Student: The target is a NUDIX domain-containing protein from Streptomycetaceae: MTPHTPAGPVRAAGCVLWRRAPSGDGIELALVHRPKYGDWSWPKGKLNRAEREDARCGERRAARREVREETGMECELGAPLPTMRYLAQGRPKVVSYWAAEATDGEFAVNREVDRLLWLSPRDARRHLTYDHDRPLVDALLNTLHQVCD

The starting minibinder is: QIVILPVGLSDEEHLEEIRRSIERLAESSGEPEEMARLEADFMARHRAADPAGRIRLMLQITEEIFALFEALAQ

Co-folded model of the target and the binder:
Amino acid sequence: MTPHTPAGPVRAAGCVLWRRAPSGDGIELALVHRPKYGDWSWPKGKLNRAEREDARCGERRAARREVREETGMECELGAPLPTMRYLAQGRPKVVSYWAAEATDGEFAVNREVDRLLWLSPRDARRHLTYDHDRPLVDALLNTLHQVCD
Amino acid sequence: QIVILPVGLSDEEHLEEIRRSIERLAESSGEPEEMARLEADFMARHRAADPAGRIRLMLQITEEIFALFEALAQ
Repeated sequence: MTPHTPAGPVRAAGCVLWRRAPSGDGIELALVHRPKYGDWSWPKGKLNRAEREDARCGERRAARREVREETGMECELGAPLPTMRYLAQGRPKVVSYWAAEATDGEFAVNREVDRLLWLSPRDARRHLTYDHDRPLVDALLNTLHQVCD
Repeated sequence: QIVILPVGLSDEEHLEEIRRSIERLAESSGEPEEMARLEADFMARHRAADPAGRIRLMLQITEEIFALFEALAQ
């Protein structure tokens, strides 16, 4: 009998992290800079073992943890956003994203991230390095538009 | 859901990720001849396509690879 363990996707989770602008007008979105890649992107990372084993809440727990680790912020998760799927190291990889309102905390440089920027949606769209990250700006705004109307 | 091609890779590096993924499917599924036909058909169509068609084909095969891995996990 050949030991076949079907390989599931590598699972990761992240957030479009937002706050009310300090000016009081509109919102700002958090982008992180990763010196290893020289890029600006959304906070995200792989699920750890306990999170992978939590079928109900694993992705949400990972999303909160990655926000805390990479941005220093605590947050309240809102609606799920579009999932990104691609091949990495010969395996499927899936990144689940959530809307997340920042509630407390402060940024400090860490192992993955050396800079954090809070930007308007327009400026965030311009500053993101990768085209595939840009639709998540609109996805977030759509979740908040229902609340404001 | 958004299927993407990872940034920072050349066309040949993207092809290598696809080949490695199909190799894993062949190992996991126990159907190496079917997976070899999948790869050969993709490579032939990719080689014949213009640049925009190559991107489209790589995205399409990526979606098919995802579906096959999901089927194996059930």

Tutor: All structures and outcomes here are predictions, with no measurements behind them.

Student: Binder E17, in helix 1, touches target A88 and hydrogen-bonds to the backbone of Q89 and G90. Could E17M weaken the interaction?

Tutor: Unlikely; predicted binding stays similar. Methionine lies against target L87 through G90, so packing may make up for the lost hydrogen bonds. The starting design remains our template, the best so far.

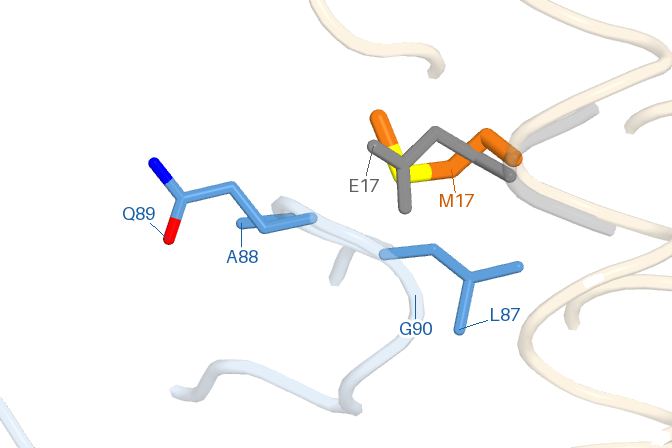
E17M near target L87 to G90, with the old side chain gray, the new orange and target residues blue. In every panel, a dashed line is a polar contact in that particular model; some don't hold up in repeat predictions, and the text doesn't count them.

Student: In binder helix 3, F69 touches target P92 and E70 forms a salt bridge with target R85; binder E27 has no steady contact. Is the E27W, F69S, E70Q variant a poorer binder?

Tutor: No, it is predicted to be equivalent, and the template stays. W27 finds no lasting partner, S69 meets target G8, and Q70 grazes target P9 and R85. Neither the old ring nor that salt bridge seems essential.

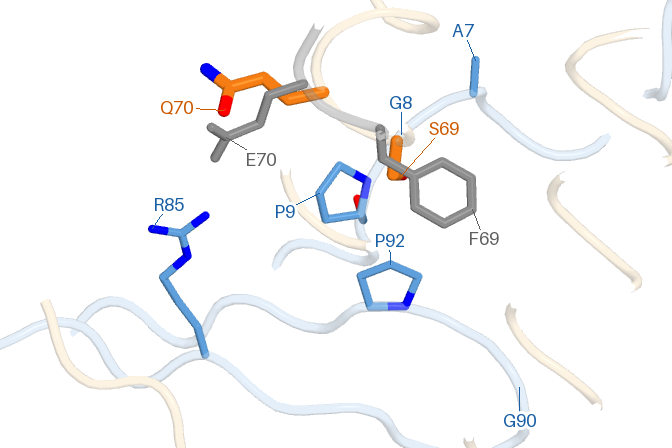
F69S and E70Q near target G8, P9, R85 and P92.

Student: Binder I65, in helix 3, rests on target L87. Up, down or flat: binding after I65H?

Tutor: Far down, in the prediction. No reliable pose emerges, so there are no new contacts to read. Polar histidine probably suits the greasy leucine poorly.

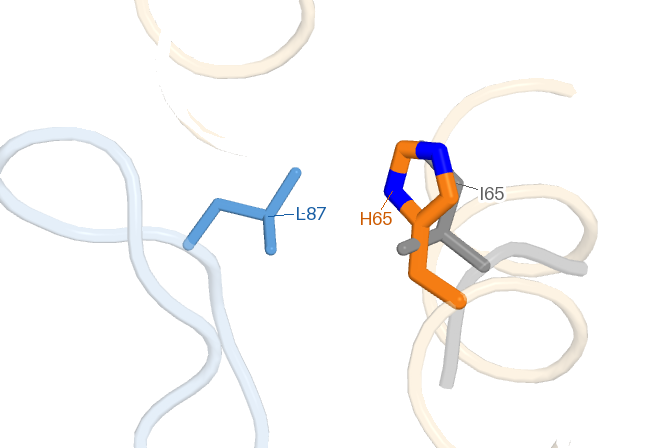
I65H beside target L87.

Student: Binder loop residue V7 touches target Y130. Should the V7S variant bind worse than the template?

Tutor: No, it is expected to bind far better, and becomes the template. Serine hydrogen-bonds to the backbone of target D131, while its own backbone bonds to target H132. A small polar residue apparently satisfies groups that valine leaves unpaired.

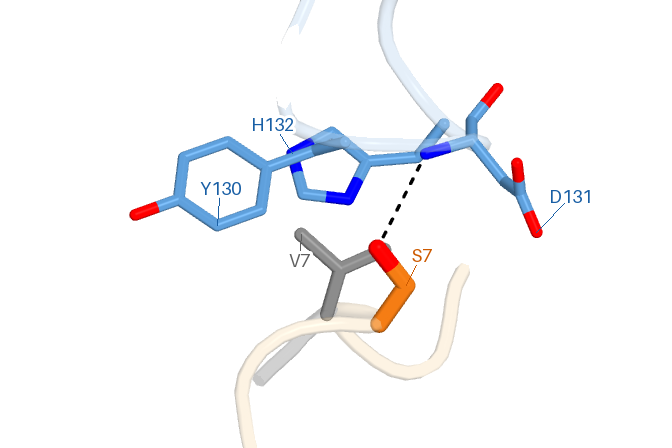
V7S near target Y130, D131 and H132, with the old binder laid onto the new pose.

Student: Binder F69 now touches target A7 and P92, while binder S28 and E39, in helices 1 and 2, lack steady contacts. Which way, if any, would S28E, E39H and F69A move binding?

Tutor: Upward, by prediction, and all three join the template. A69 meets target P9, as do binder F66 and E70, and binder I65 reaches target P92. E28 and H39 remain unengaged. Losing the ring may let helix 3 settle closer, but no single replacement can take the credit.

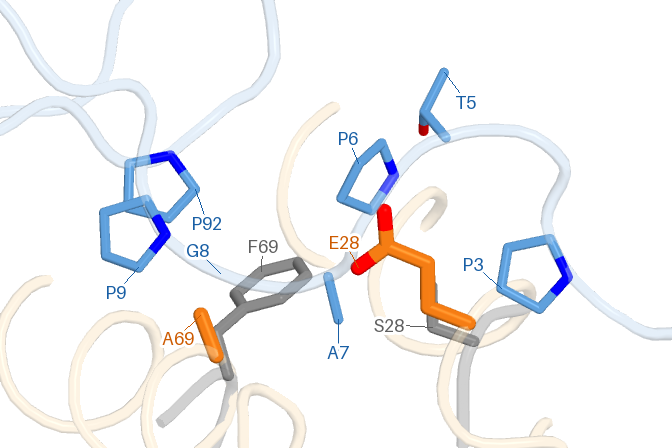
F69A and S28E near target A7, G8, P9 and P92.

Student: Binder strand residue I4 pairs its backbone with target R85 and touches Y86 and H132. Could I4Y weaken the interaction?

Tutor: Yes, weaker binding is predicted. Tyrosine keeps those contacts and adds target M84, so the contacts don't explain the loss.

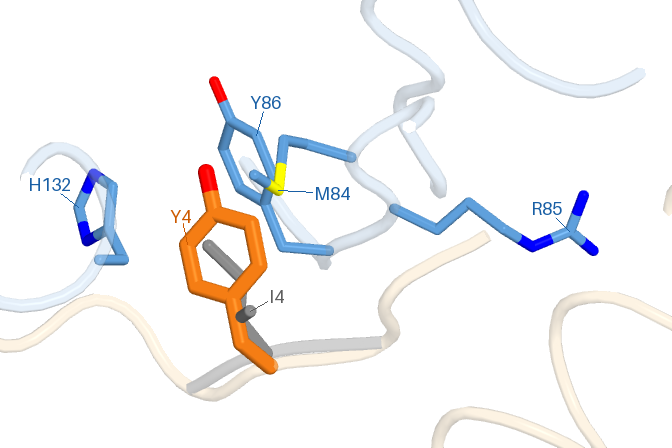
I4Y near target M84, R85, Y86 and H132.

Student: Binder F66, in helix 3, lies against target P9, R85, Y86 and P92 through V94. Is the F66Y variant a poorer binder?

Tutor: Yes, far poorer as modelled. Tyrosine loses target Y86 and K93, and binder E70 loses its salt bridge to target R85. The added hydroxyl may be hard to accommodate in a tight spot.

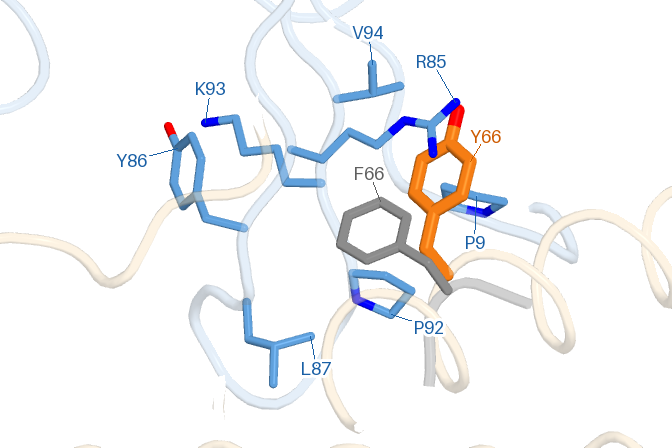
F66Y near target P9, R85, Y86 and P92.

Student: And replacing that same ring with F66W: up, down or flat?

Tutor: Down in the prediction, though less than with tyrosine. Tryptophan keeps most contacts and hydrogen-bonds to the backbone of target Y86, but binder I65 and E70 lose target P92 and P9, respectively. Its bulk may displace its neighbours.

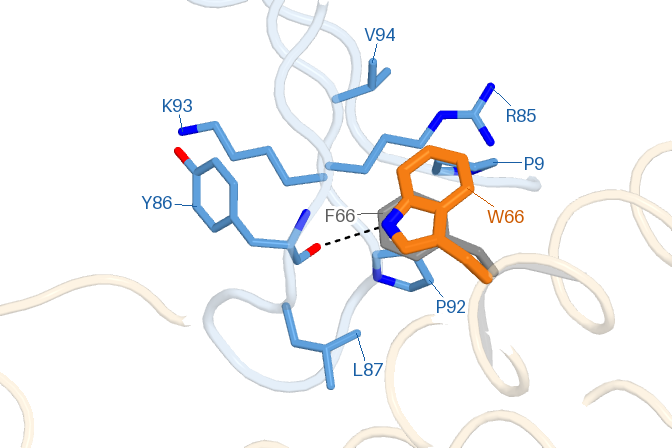
F66W near target P9, Y86, P92 and V94.

Student: Binder R24, in helix 1, hydrogen-bonds to the backbone of target G90 and touches the like-charged R91. Should R24K bind worse?

Tutor: No, the expectation is about the same. Lysine keeps the charge and the contact with target R91 but drops the hydrogen bond, which seems dispensable. The template retains arginine.

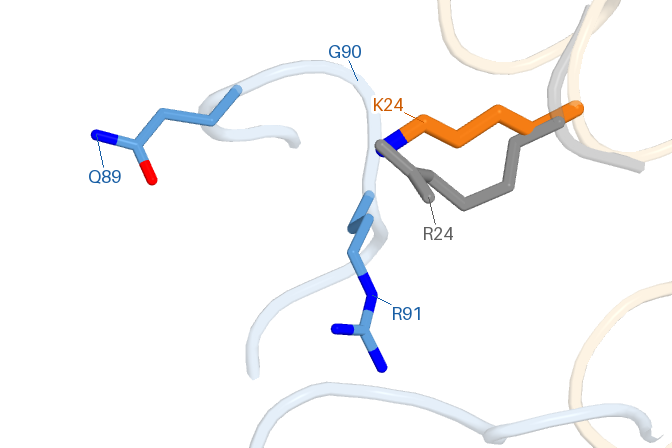
R24K near target Q89, G90 and R91.

Student: Binder I18 grazes target L87, binder R20 touches target Q89 and G90, and binder I65 meets target L87 and P92. Where would I18V, R20H and I65F take binding?

Tutor: Sharply downward, as computed. V18 has no steady contact, H20 keeps arginine's partners, and F65 loses target P92. Binder S21 also parts from target L87. A ring at 65 may fit badly, though this variant cannot separate the three replacements.

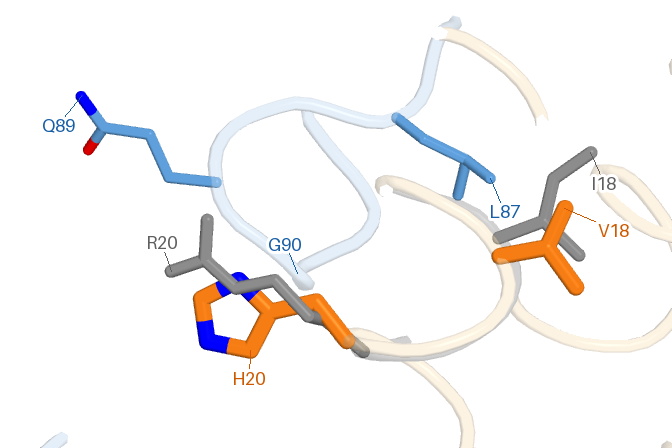
R20H and I18V near target L87, Q89 and G90.

Student: Binder E17 still hydrogen-bonds to the target's Q89 and G90 backbone. Could E17V weaken the interaction?

Tutor: Yes, it is predicted to. Valine touches only target L87, and binder R20 loses target Q89 and G90. This short, branched side chain seems to forfeit the bonds without offering methionine's reach along the loop.

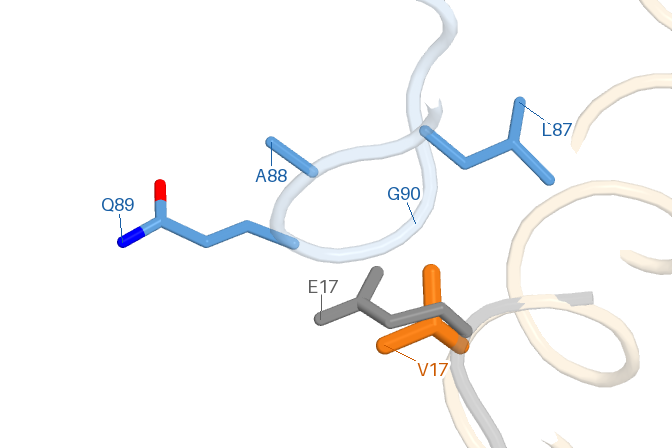
E17V near target L87 to G90.

Student: Up, down or flat if E17K replaces that loop-binding glutamate?

Tutor: Predicted binding goes far down. Lysine only brushes target L87 and Q89, and binder R20 again loses the loop. A positive charge probably suits poorly a site where glutamate accepts backbone hydrogen bonds.

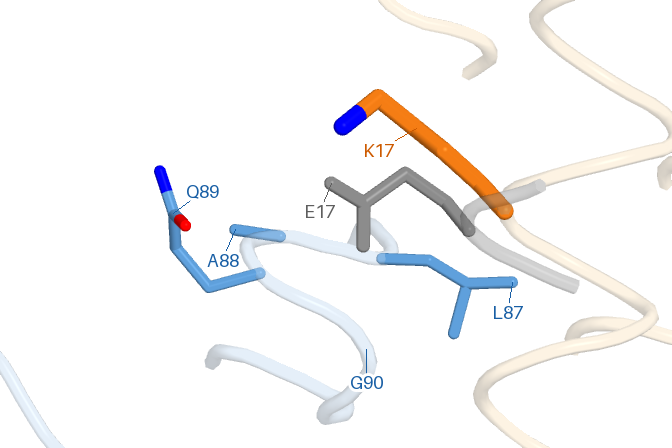
E17K near target L87 to G90.

Student: Binder I18, in helix 1, makes only glancing contact with target L87. Should I18V alone bind worse?

Tutor: No, it is modelled as about the same, leaving the template unchanged. Valine still grazes target L87, although binder S21 loses it. That points toward R20H, I65F or the combination for the earlier large drop.

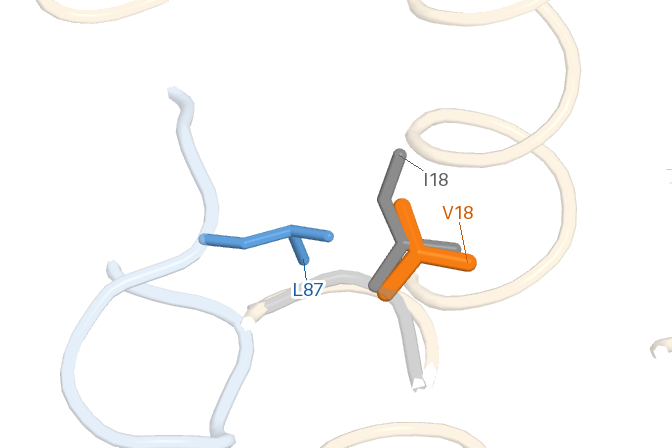
I18V beside target L87.

Student: Binder R20, on the same helix, leans on target Q89 and G90. In what direction would R20E move binding?

Tutor: It stays put in the prediction, and so does the template. Glutamate scarcely reaches those residues, suggesting that neither close packing nor positive charge is required here.

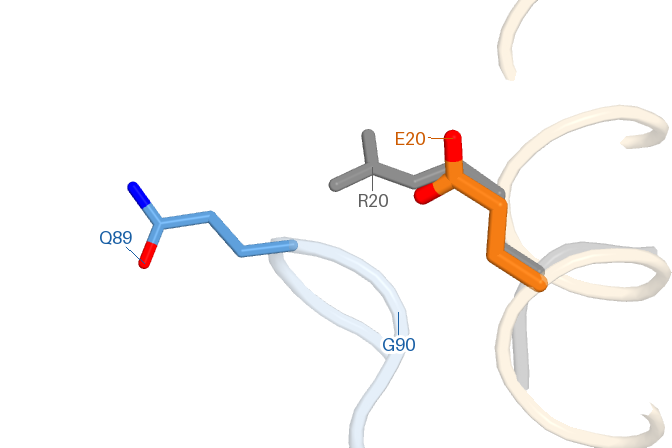
R20E near target Q89 and G90.

Student: Binder F66 spans target P9, R85, Y86 and P92 through V94. Could F66V weaken the interaction?

Tutor: Unlikely; it is predicted to strengthen it, and joins the template. Valine touches just target R85 and P92, but binder S7, E17 and T62 gain packing on target Y130, Q89 and Y86, respectively. Less bulk may let the whole binder seat better, consistent with both larger rings faring worse.

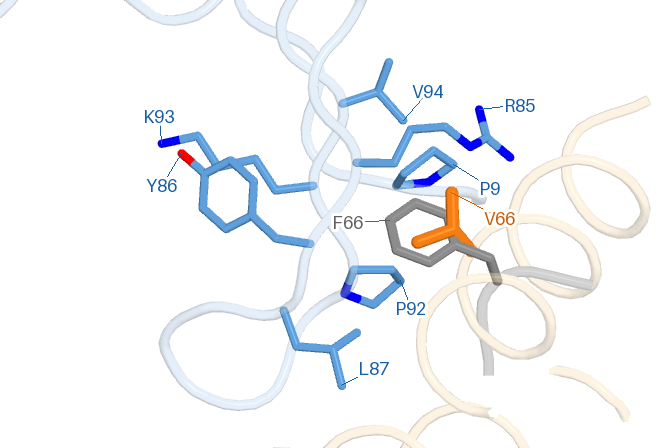
F66V near target R85, Y86, P92 and V94.

Student: Binder E17 now touches target A88 and Q89, alongside its hydrogen bonds. Is the E17G variant a poorer binder?

Tutor: No, it is computed to be equivalent, so the template keeps glutamate. Glycine skims target L87 and G90, while binder S21 gains a hydrogen bond to the G90 backbone. That may compensate, and having no side chain may cost less than having an unsuitable one.

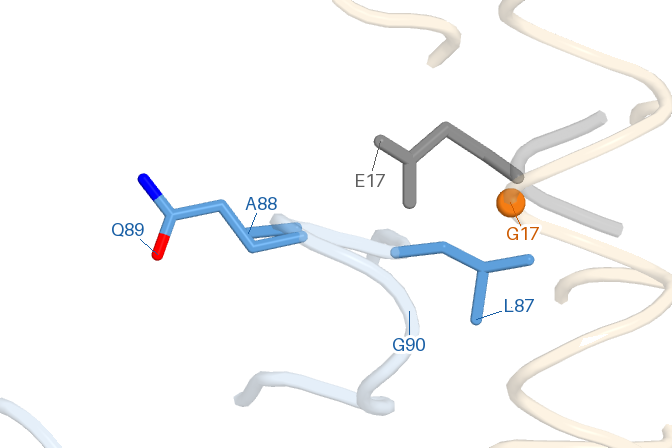
E17G near target L87 to G90.

Student: Binder R20 touches target Q89 and G90, bonding to the Q89 backbone. Binder E28 grazes target G8, and binder T62, in helix 3, rests on target Y86 and L87. Up, down or flat after R20L, E28V and T62Y?

Tutor: Down, by prediction. L20 keeps only target G90, V28 reaches target T5 and A7, and Y62 retains threonine's partners. Binder S7 loses target Y130. The lost hydrogen bond or tyrosine's bulk could be responsible, but neither is isolated.

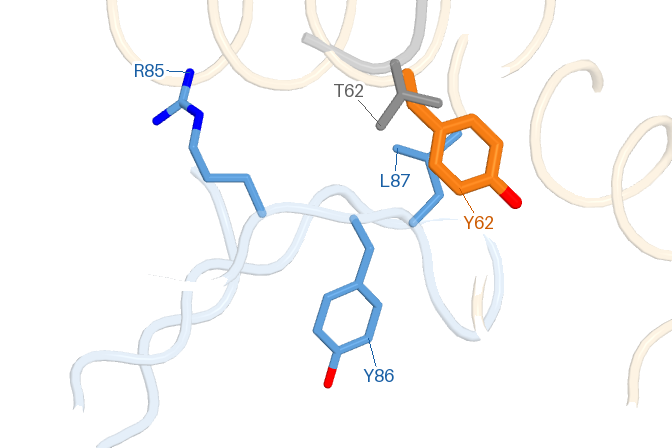
T62Y near target R85, Y86 and L87.

Student: Binder strand residue V3 just brushes target R85. Should V3Y bind worse than the template?

Tutor: Yes, worse binding is expected. Tyrosine lies against target R85, but binder E63 loses its salt bridge to that arginine, and binder V66 loses target P92. The ring may disturb how helix 3 meets the target.

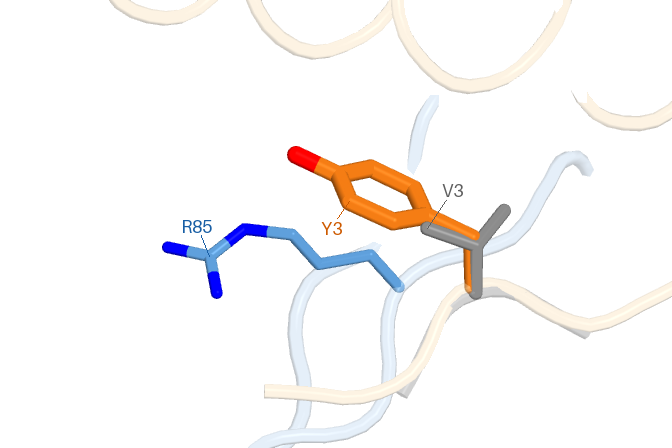
V3Y beside target R85.

Student: Which design is best overall?

Tutor: The one carrying V7S, S28E, E39H, F66V and F69A, with a confidently modelled interface and far better predicted binding than the start: QIVILPSGLSDEEHLEEIRRSIERLAEESGEPEEMARLHADFMARHRAADPAGRIRLMLQITEEIVALAEALAQ

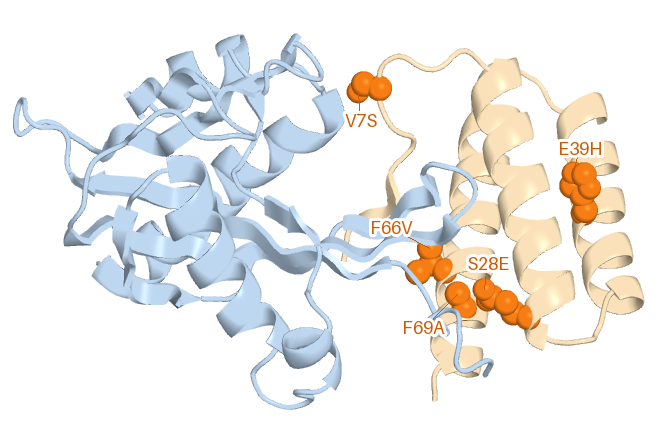
The final complex, with the target pale blue, the binder pale orange and side chains differing from the start as orange spheres.

Student: What does this target want from a binder?

Tutor: The predictions favor a binder strand whose I2 and I4 pair with the target backbone at T83 and R85, followed by serine at 7 to bond with the backbone of target D131. On helix 3 they favor modest side chains: T62, I65 and V66 cover target R85 through L87 and P92, while binder E63 and E70 form salt bridges with R85. At binder 17, glutamate suits the target's Q89 and G90 loop, with methionine or glycine tolerated. Binder 18, 20 and 24 each tolerate the single replacement tried.

In the binder, the predictions argue against lysine or valine at 17, histidine at 65, tyrosine at 3 or 4, and large rings at 66. They favor side chains that leave their neighbours well seated, even when a bulkier one would touch more of the target.